# Nanobody substitutions against HypA

The target is hydrogenase maturation factor HypA from a Lentisphaerota bacterium.

Target sequence: MHELAIATALAESLIEYMQKHNVKVSCAHVRVGLLSGIDPVALEFAWEPAVENFAGCGLENCKLKINQALLQHRCSECGKVFEFKNWQIECPECKKETLRRESGSEFVLESIEVEDV

Starting nanobody, numbered sequentially along the chain: QVQLQESGGGLEQPGGSLRLSCATSGVTSFISLIGWYRQAPGKQRELVATFILRYGTFYADFVEGRFTISRDNAKNTVYLQMNGLRPEDTAVYYCHADIFDLVRLKIDEYWGQGTQVTVSS

In silico complex, binder last:
């Protein structure tokens, strides 16, 4: 449910961009953190229906590429950064509960690929 | 406008209980995570407990089963039930949330003003 609303909002944003700059967007690159609450598979599935709601808009062949970012934690004892697929608190090196979350809850439109009209 | 409003702090005896509340308002899309941090004088702010959408609940180890985070979606409120209070639990407790803004297509971080919990020695 959330993912269709997100895909729809993204499509709307790209349509506005295309109209303002008179370009065609052929690809949108999105980075999604594990703690964002956004399922990248569901978001990818939602993309085609979202674009179809704006038939004739210029996004019909636009690809959505999703990069899922892992959780990054920094150990307050040794300073090392670790990546995990799930929440962790114990440093693999120090064996203490010293990990602090550094990233993992982002949603970012990293880049778009455009073509002149 | 997103707002997080804490309440329920106060003075308690060792072994006592308090329930903190965080009422959320102005959320137009969804909360990706929401929970509680605390900061004692002279210490850095630290995680206590958090709900994470699709992931579940996480508790810091120092909680040791004494605190329980819960949620009442009808009231847009998150609670922290604090049992077995100790003097070292004395701190300002902050509600914290990451909230997705569908208009800006961004996740923004929000903090409440904090509520003081004091456990006498």
């Amino acid at each position: 449910m959330h993912e269709l609303a997100i895909a729809t909002a993204l499509a709307e944003s790209l349509i506005e961009y295309m109209q303002k700059h008179n370009v065609k967007v052929s690809c949108a690159h999105v980075r999604v953190g594990l703690l964002s609450g956004i399922d990248p598979v569901a978001l990818e599935f939602a993309w085609e229906p979202a674009v179809e709601n704006f038939a004739g808009c210029g996004l019909e062949n636009c690809k959505l590429k999703i990069n899922q970012a892992l959780l990054q934690h920094r150990c307050s004892e040794c300073g090392k950064v670790f990546e995990f697929k799930n929440w962790q608190i114990e440093c693999p090196e120090c064996k203490k509960e010293t990990l602090r979350r550094e990233s993992g809850s982002e949603f970012v439109l990293e880049s778009i690929e455009v073509e002149d009209v | 406008q997103v707002q997080l409003q804490e309440s329920g702090g106060g003075l308690e005896q060792p072994g006592g209980s308090l329930r903190l509340s965080c009422a959320t308002s102005g959320v137009t899309s969804f909360i990706s995570l929401i929970g509680w941090y605390r900061q004692a004088p002279g210490k850095q702010r630290e995680l206590v407990a958090t709900f994470i959408l699709r992931y579940g609940t996480f508790y810091a180890d120092f909680v040791e089963g004494r605190f329980t985070i819960s949620r009442d979606n009808a009231k847009n409120t998150v609670y922290l039930q604090m049992n077995g209070l100790r003097p070292e639990d004395t701190a300002v407790y902050y509600c914290h949330a990451d909230i997705f803004d569908l208009v800006r297509l961004k996740i923004d971080e929000y903090w409440g003003q904090g509520t003081q919990v004091t456990v006498s020695s």

All structures and binding effects here are computed predictions, not experimental measurements.

## S32→A + H96→Q + L102→N + I107→F

Problem: The starting nanobody is the current lead. Its CDR1 residue S32 touches target S36. In CDR3, H96 grazes target R101, L102 rests on target A5 and I6, and I107 meets target S36, S105 and E106. How does this candidate compare?

Solution: It is predicted to diminish binding, so the lead stays. Binder F107 reaches additional residues, but N102 only skims the target helix and binder F100 loses target I38. A polar amide probably suits that nonpolar helix poorly, though no substitution is isolated.

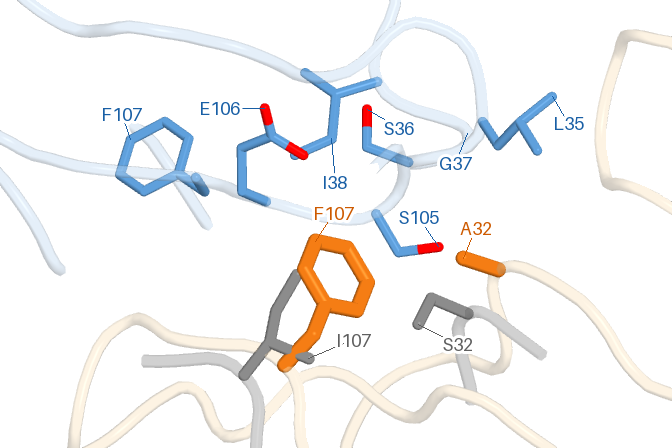
I107→F and S32→A near target S36, I38 and F107, with old side chains gray, new ones orange and target residues blue. Dashes in these pictures mark polar contacts in a single prediction; the discussion ignores those that don't recur across predictions.

## F30→Y + L53→K + L105→V + I107→T

Problem: Binder F30 (CDR1) covers target H2, I6 and I38, and L53 (CDR2) touches target G37. In CDR3, L105 meets target A9, L10 and F107, while I107 lies along target S36, S105 and E106. What happens?

Solution: The combination is predicted to diminish binding. T107 hydrogen-bonds to the backbone of target F107 but leaves S36 and S105, and Y30 trades target H2 for M1. Binder F100 and L102 also lose contacts, so looser nonpolar packing may outweigh the new bonds.

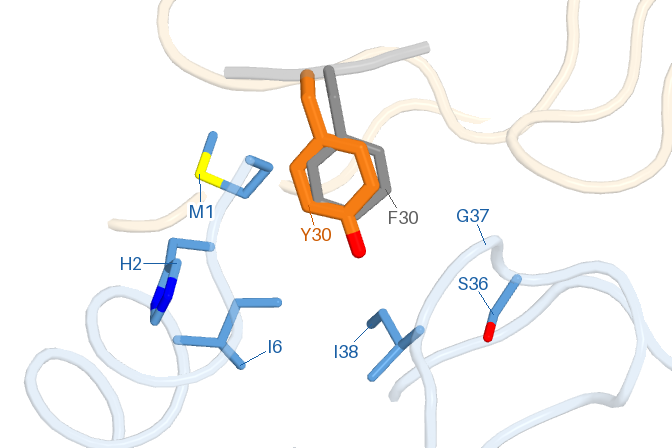
F30→Y beside target M1, H2, I6 and I38.

## F30→W + S32→Y + R54→H + F58→T

Problem: Binder F30 and S32 meet target H2, I6, I38 and S36. In CDR2, R54 salt-bridges target E3 and hydrogen-bonds to the G37 backbone, while F58 rests on target W87 and I89. Do these replacements help?

Solution: They are predicted to diminish binding sharply, and no reliable pose emerges. Crowding in CDR1 or losing arginine's charge could contribute.

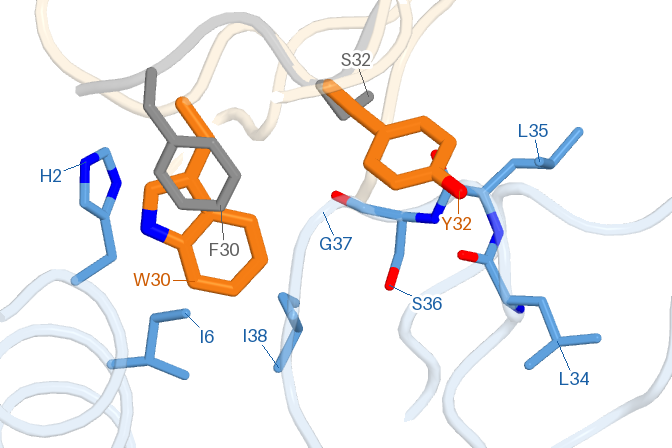
F30→W and S32→Y overlaid on the earlier pose, near target I6, S36 and I38.

## L33→F + R54→Y + L105→Y + K106→S

Problem: Binder L33 (CDR1) touches target L35, R54 pairs with target E3, and L105 meets target A9, L10 and F107. Binder K106 has no lasting partner. How do these substitutions fare?

Solution: The candidate is predicted to diminish binding greatly, with its placement uncertain. Tyrosine cannot reproduce the salt bridge, and rings may not fit where the leucines sit.

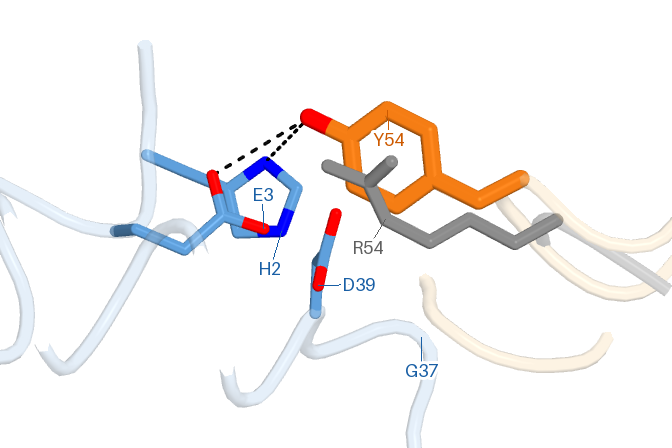
R54→Y near target E3, G37 and D39.

## F30→W + S32→G

Problem: Binder F30 lies against target H2, I6 and I38, and S32 against target S36. What follows from enlarging one and trimming the other?

Solution: The pair is predicted to diminish binding. W30 keeps the same partners, while G32 only brushes the target's L35–G37 loop. Glycine may leave a gap or make CDR1 more flexible.

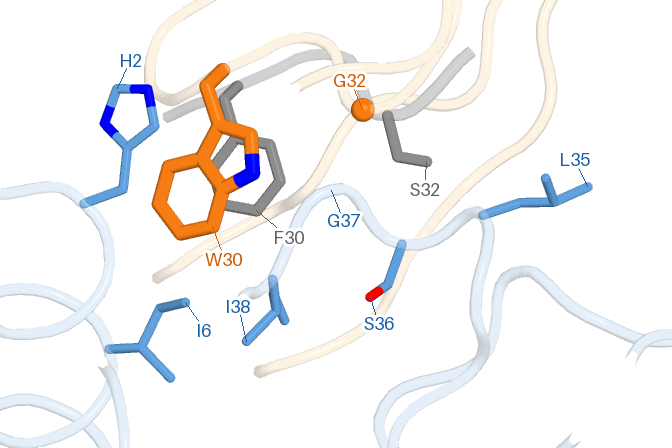
F30→W and S32→G near target H2, I6, S36 and I38.

## F30→L + F100→I

Problem: Binder F30 and F100 (CDR3) share target I6 and I38, with F100 also reaching target F107. Can aliphatic side chains replace these rings?

Solution: This exchange is predicted to diminish binding severely, leaving no dependable pose. Smaller side chains plausibly underfill the shared hydrophobic patch.

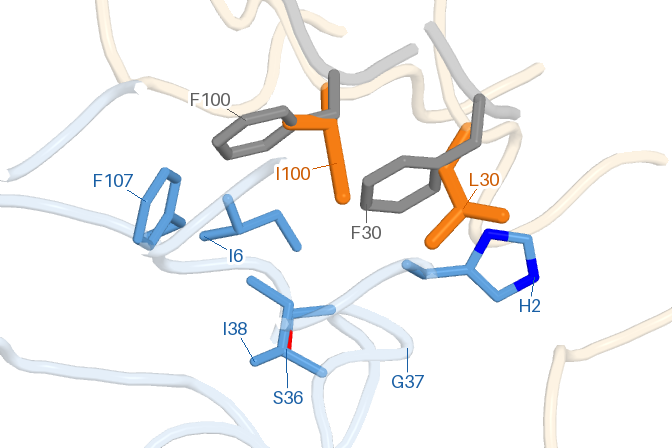
F100→I and F30→L near target I6, I38 and F107.

## L53→M + F58→Y

Problem: Binder L53 touches target G37, and F58 spans target W87 and I89. What do these conservative substitutions do?

Solution: Together they are predicted to diminish binding. M53 keeps target G37, but Y58 retains only I89. The added hydroxyl may shift the ring off the tryptophan.

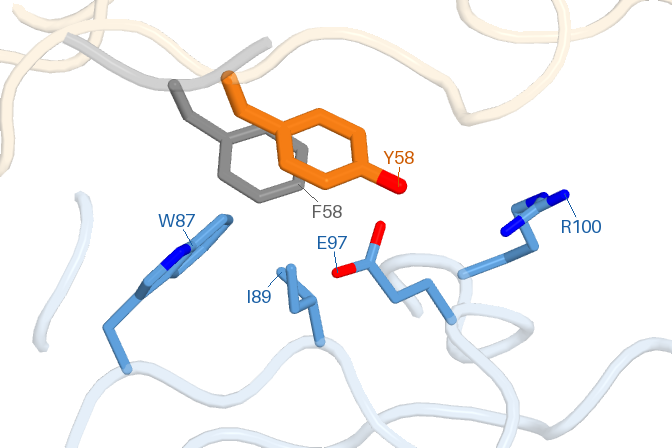
F58→Y near target W87 and I89.

## F30→T + L53→F

Problem: Binder F30 covers target H2, I6 and I38, with L53 against neighboring target G37. What if the ring moves from CDR1 to CDR2?

Solution: The move is predicted to diminish binding steeply, and the pose is unresolved. Threonine offers little nonpolar surface, and F53 may crowd the target loop.

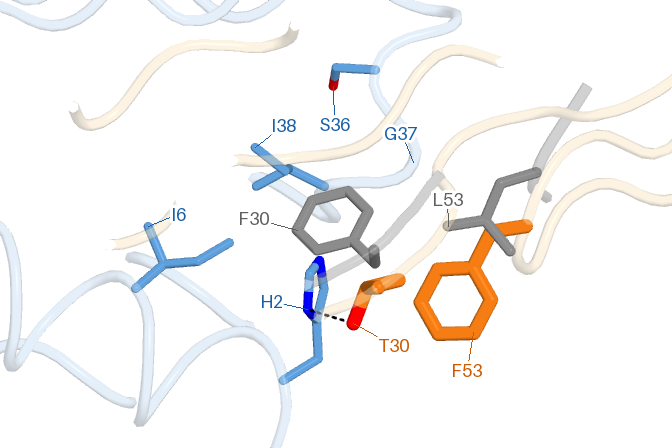
F30→T and L53→F near target I6, G37 and I38.

## F30→L + F58→I

Problem: Binder F30 contacts target H2, I6 and I38, and F58 contacts target W87 and I89. How does aliphatic packing compare?

Solution: It is predicted to diminish binding. L30 keeps only target H2, and I58 only target W87. New polar contacts, including a salt bridge from binder R54 to target D39, apparently fail to compensate.

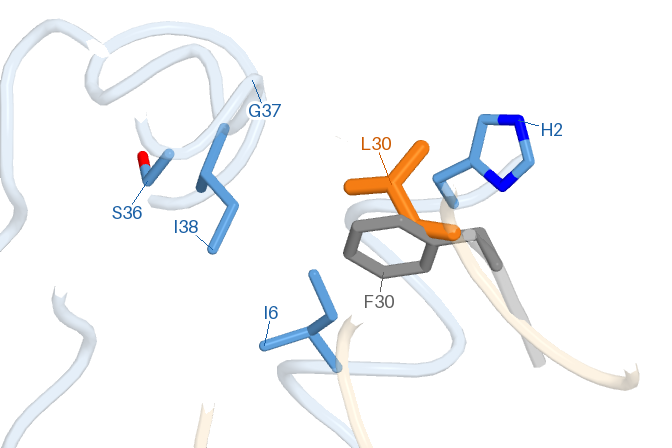
F30→L near target H2, I6 and I38.

## F58→L + D98→G

Problem: Binder F58 meets target W87 and I89. In CDR3, D98 salt-bridges target R101 and hydrogen-bonds to target S105. What is the effect?

Solution: Predicted binding is essentially unchanged, and the starting design remains the lead. L58 keeps target W87 alone, G98 has no stable partner, and binder S32 leaves target S36. The contacts do not explain why these losses are tolerated.

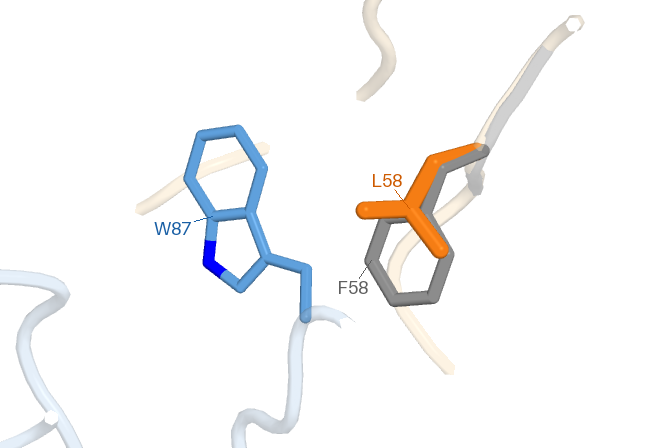
F58→L beside target W87, with the old binder overlaid on the new pose.

## Y55→H + D98→E

Problem: Binder Y55 (CDR2) has no steady partner, while D98 engages target R101 and S105. What do a smaller ring and a longer acid bring?

Solution: They are predicted to boost binding, and both carry forward into the new lead. H55 hydrogen-bonds to the backbone of target L34, E98 preserves aspartate's interactions, and binder L102 gains target A9. Histidine's bond is a plausible contributor, but its effect cannot be separated from glutamate's.

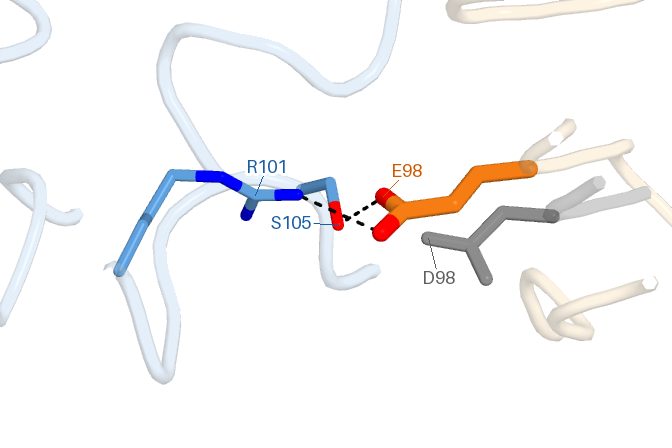
D98→E beside target R101 and S105.

## F30→L + H55→D + L102→P + I107→S

Problem: In the current lead, F30 meets target H2, I6, G37 and I38, and H55 bonds to target L34. Binder L102 covers target A5, I6 and A9, and I107 touches target S36 and E106. How does this set perform?

Solution: It is predicted to diminish binding substantially. L30 retains only target H2, D55 loses the hydrogen bond, and P102 merely grazes the helix. S107 bonds to the backbone of target S105, probably too little to offset the lost packing.

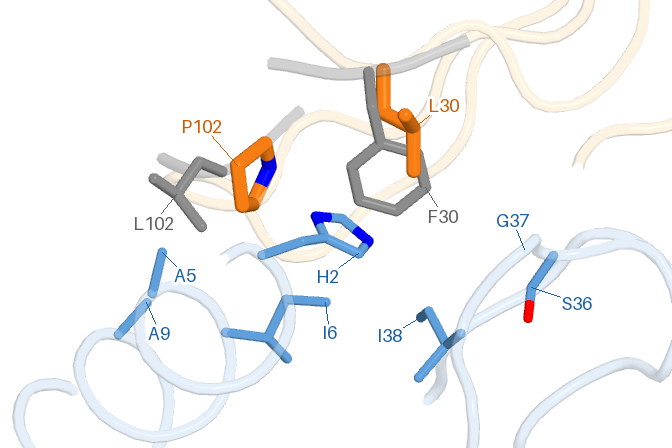
F30→L and L102→P near target H2, A5, I6 and A9.

## L33→V + T50→Q + F58→L + F100→Y

Problem: Binder L33 touches target L35, T50 (CDR2) and F58 share target W87, and F100 meets target I6, I38 and F107. What results?

Solution: The substitutions are predicted to diminish binding drastically, without a trustworthy pose. L58 appears in an earlier neutral candidate, so suspicion falls on the others, perhaps the polar groups introduced against hydrophobic surfaces.

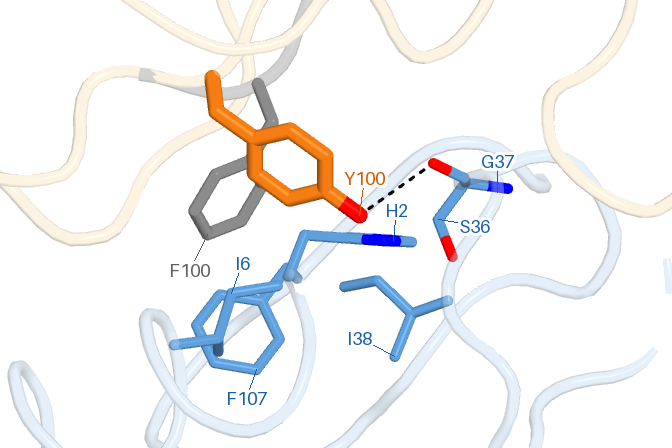
F100→Y near target I6, I38 and F107.

## E98→Q + K106→F

Problem: Binder E98 engages target R101 and S105, while K106 brushes target F107. What does removing both charges do?

Solution: Removing them is predicted to diminish binding. Q98 keeps the hydrogen bond but loses the salt bridge, F106 finds no partner, and contacts fade elsewhere. Since the G98 candidate tolerates losing that bridge, it may not be the whole explanation.

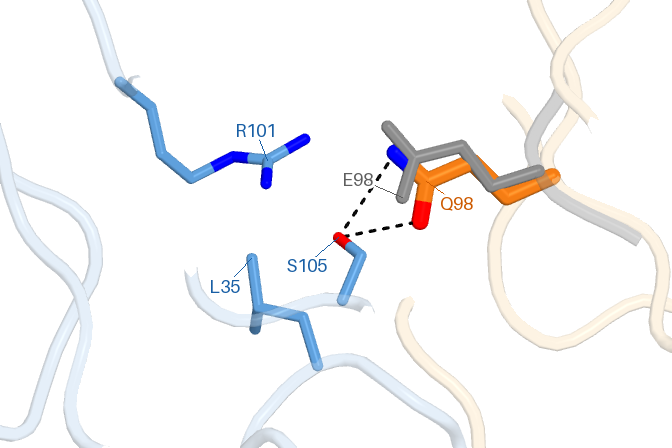
E98→Q beside target R101 and S105.

## S32→A + V103→P + I107→H + D108→E

Problem: Binder S32 touches target S36 and bonds to its backbone, and I107 meets target S36 and E106. In CDR3, V103 and D108 lack steady partners. How does this candidate compare?

Solution: It is predicted to boost binding and becomes the current lead, carrying all its substitutions forward. H107 hydrogen-bonds to the backbones of target S36 and S105 while nestling against both and E106. A32 keeps its packing without the bond; P103 and E108 remain unengaged. Histidine's blend of bulk and polarity may help, though it is not tested alone.

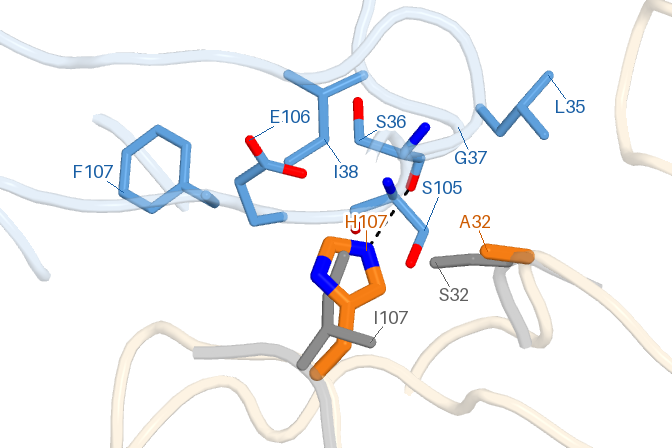
I107→H and S32→A near target S36, S105 and E106.

## E98→Y + F100→T

Problem: Binder E98 pairs with target R101 and S105, and F100 sits against target I6, I38 and F107. What happens when both change character?

Solution: The change is predicted to diminish binding heavily, with no convincing pose. Threonine probably cannot cover the hydrophobic patch, and tyrosine forfeits the charge pairing.

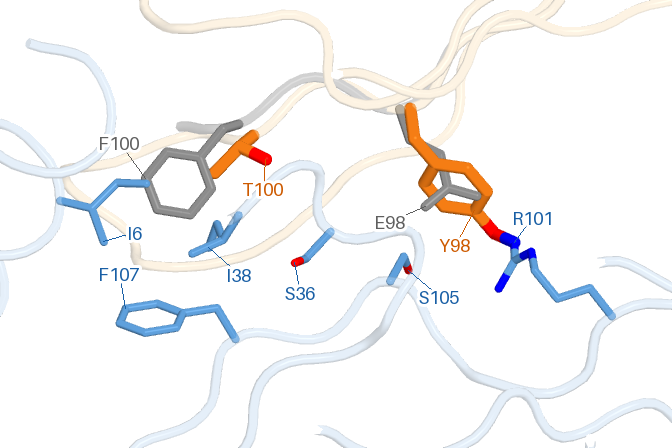
E98→Y and F100→T near target I6, I38, R101 and F107.

## I52→L + F58→W + F100→L + L102→N

Problem: Binder I52 (CDR2) bridges target L35 and W87, and F58 meets target W87 and I89. Binder F100 touches target I6, I38 and F107, and L102 target A5, I6 and A9. How does this reshaping fare?

Solution: It is predicted to diminish binding markedly, and the binder cannot be placed reliably. Reduced nonpolar coverage around target I6 is one possible cause.

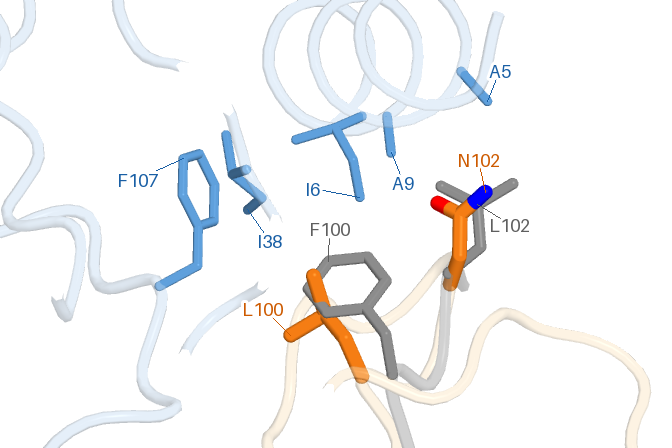
F100→L and L102→N near target A5, I6, A9 and F107.

## What the predictions favor

The best design carries S32→A + Y55→H + D98→E + V103→P + I107→H + D108→E. It is predicted to boost binding greatly over the start, with a confidently modelled interface.

Final sequence: QVQLQESGGGLEQPGGSLRLSCATSGVTSFIALIGWYRQAPGKQRELVATFILRHGTFYADFVEGRFTISRDNAKNTVYLQMNGLRPEDTAVYYCHAEIFDLPRLKHEEYWGQGTQVTVSS

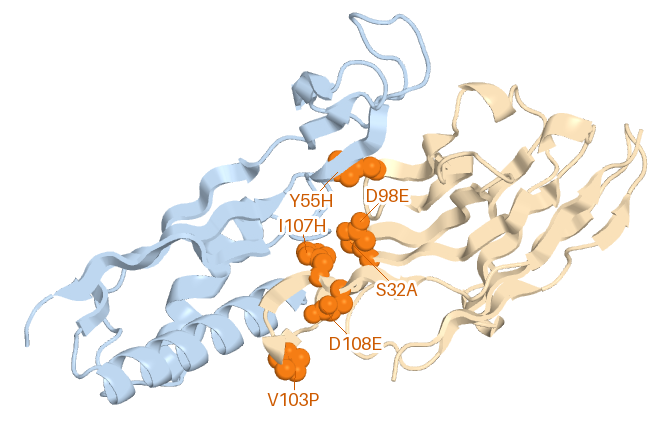
The final complex, with the target pale blue, the binder pale orange and substituted side chains as orange spheres.

The predictions favor hydrophobic coverage of the target's first helix, I38 and F107, supplied by binder F30, F100, L102 and L105. Every candidate replacing F30 or F100 fares worse, and those replacing F100 all lack a reliable pose, although other substitutions always accompany them. Binder L33, I52 and F58 cover a second patch at target L35, W87 and I89, where leucine at 58 appears tolerable.

Around these patches, the favored design places histidines at binder 55 and 107 to bond with exposed target backbone, a small residue at 32 against target S36, and an acid at 98 facing target R101, though that charge may be dispensable. The predictions argue against shrinking the phenylalanines at 30 and 100, putting polar groups on the hydrophobic patches, or trading nonpolar coverage for extra hydrogen bonds.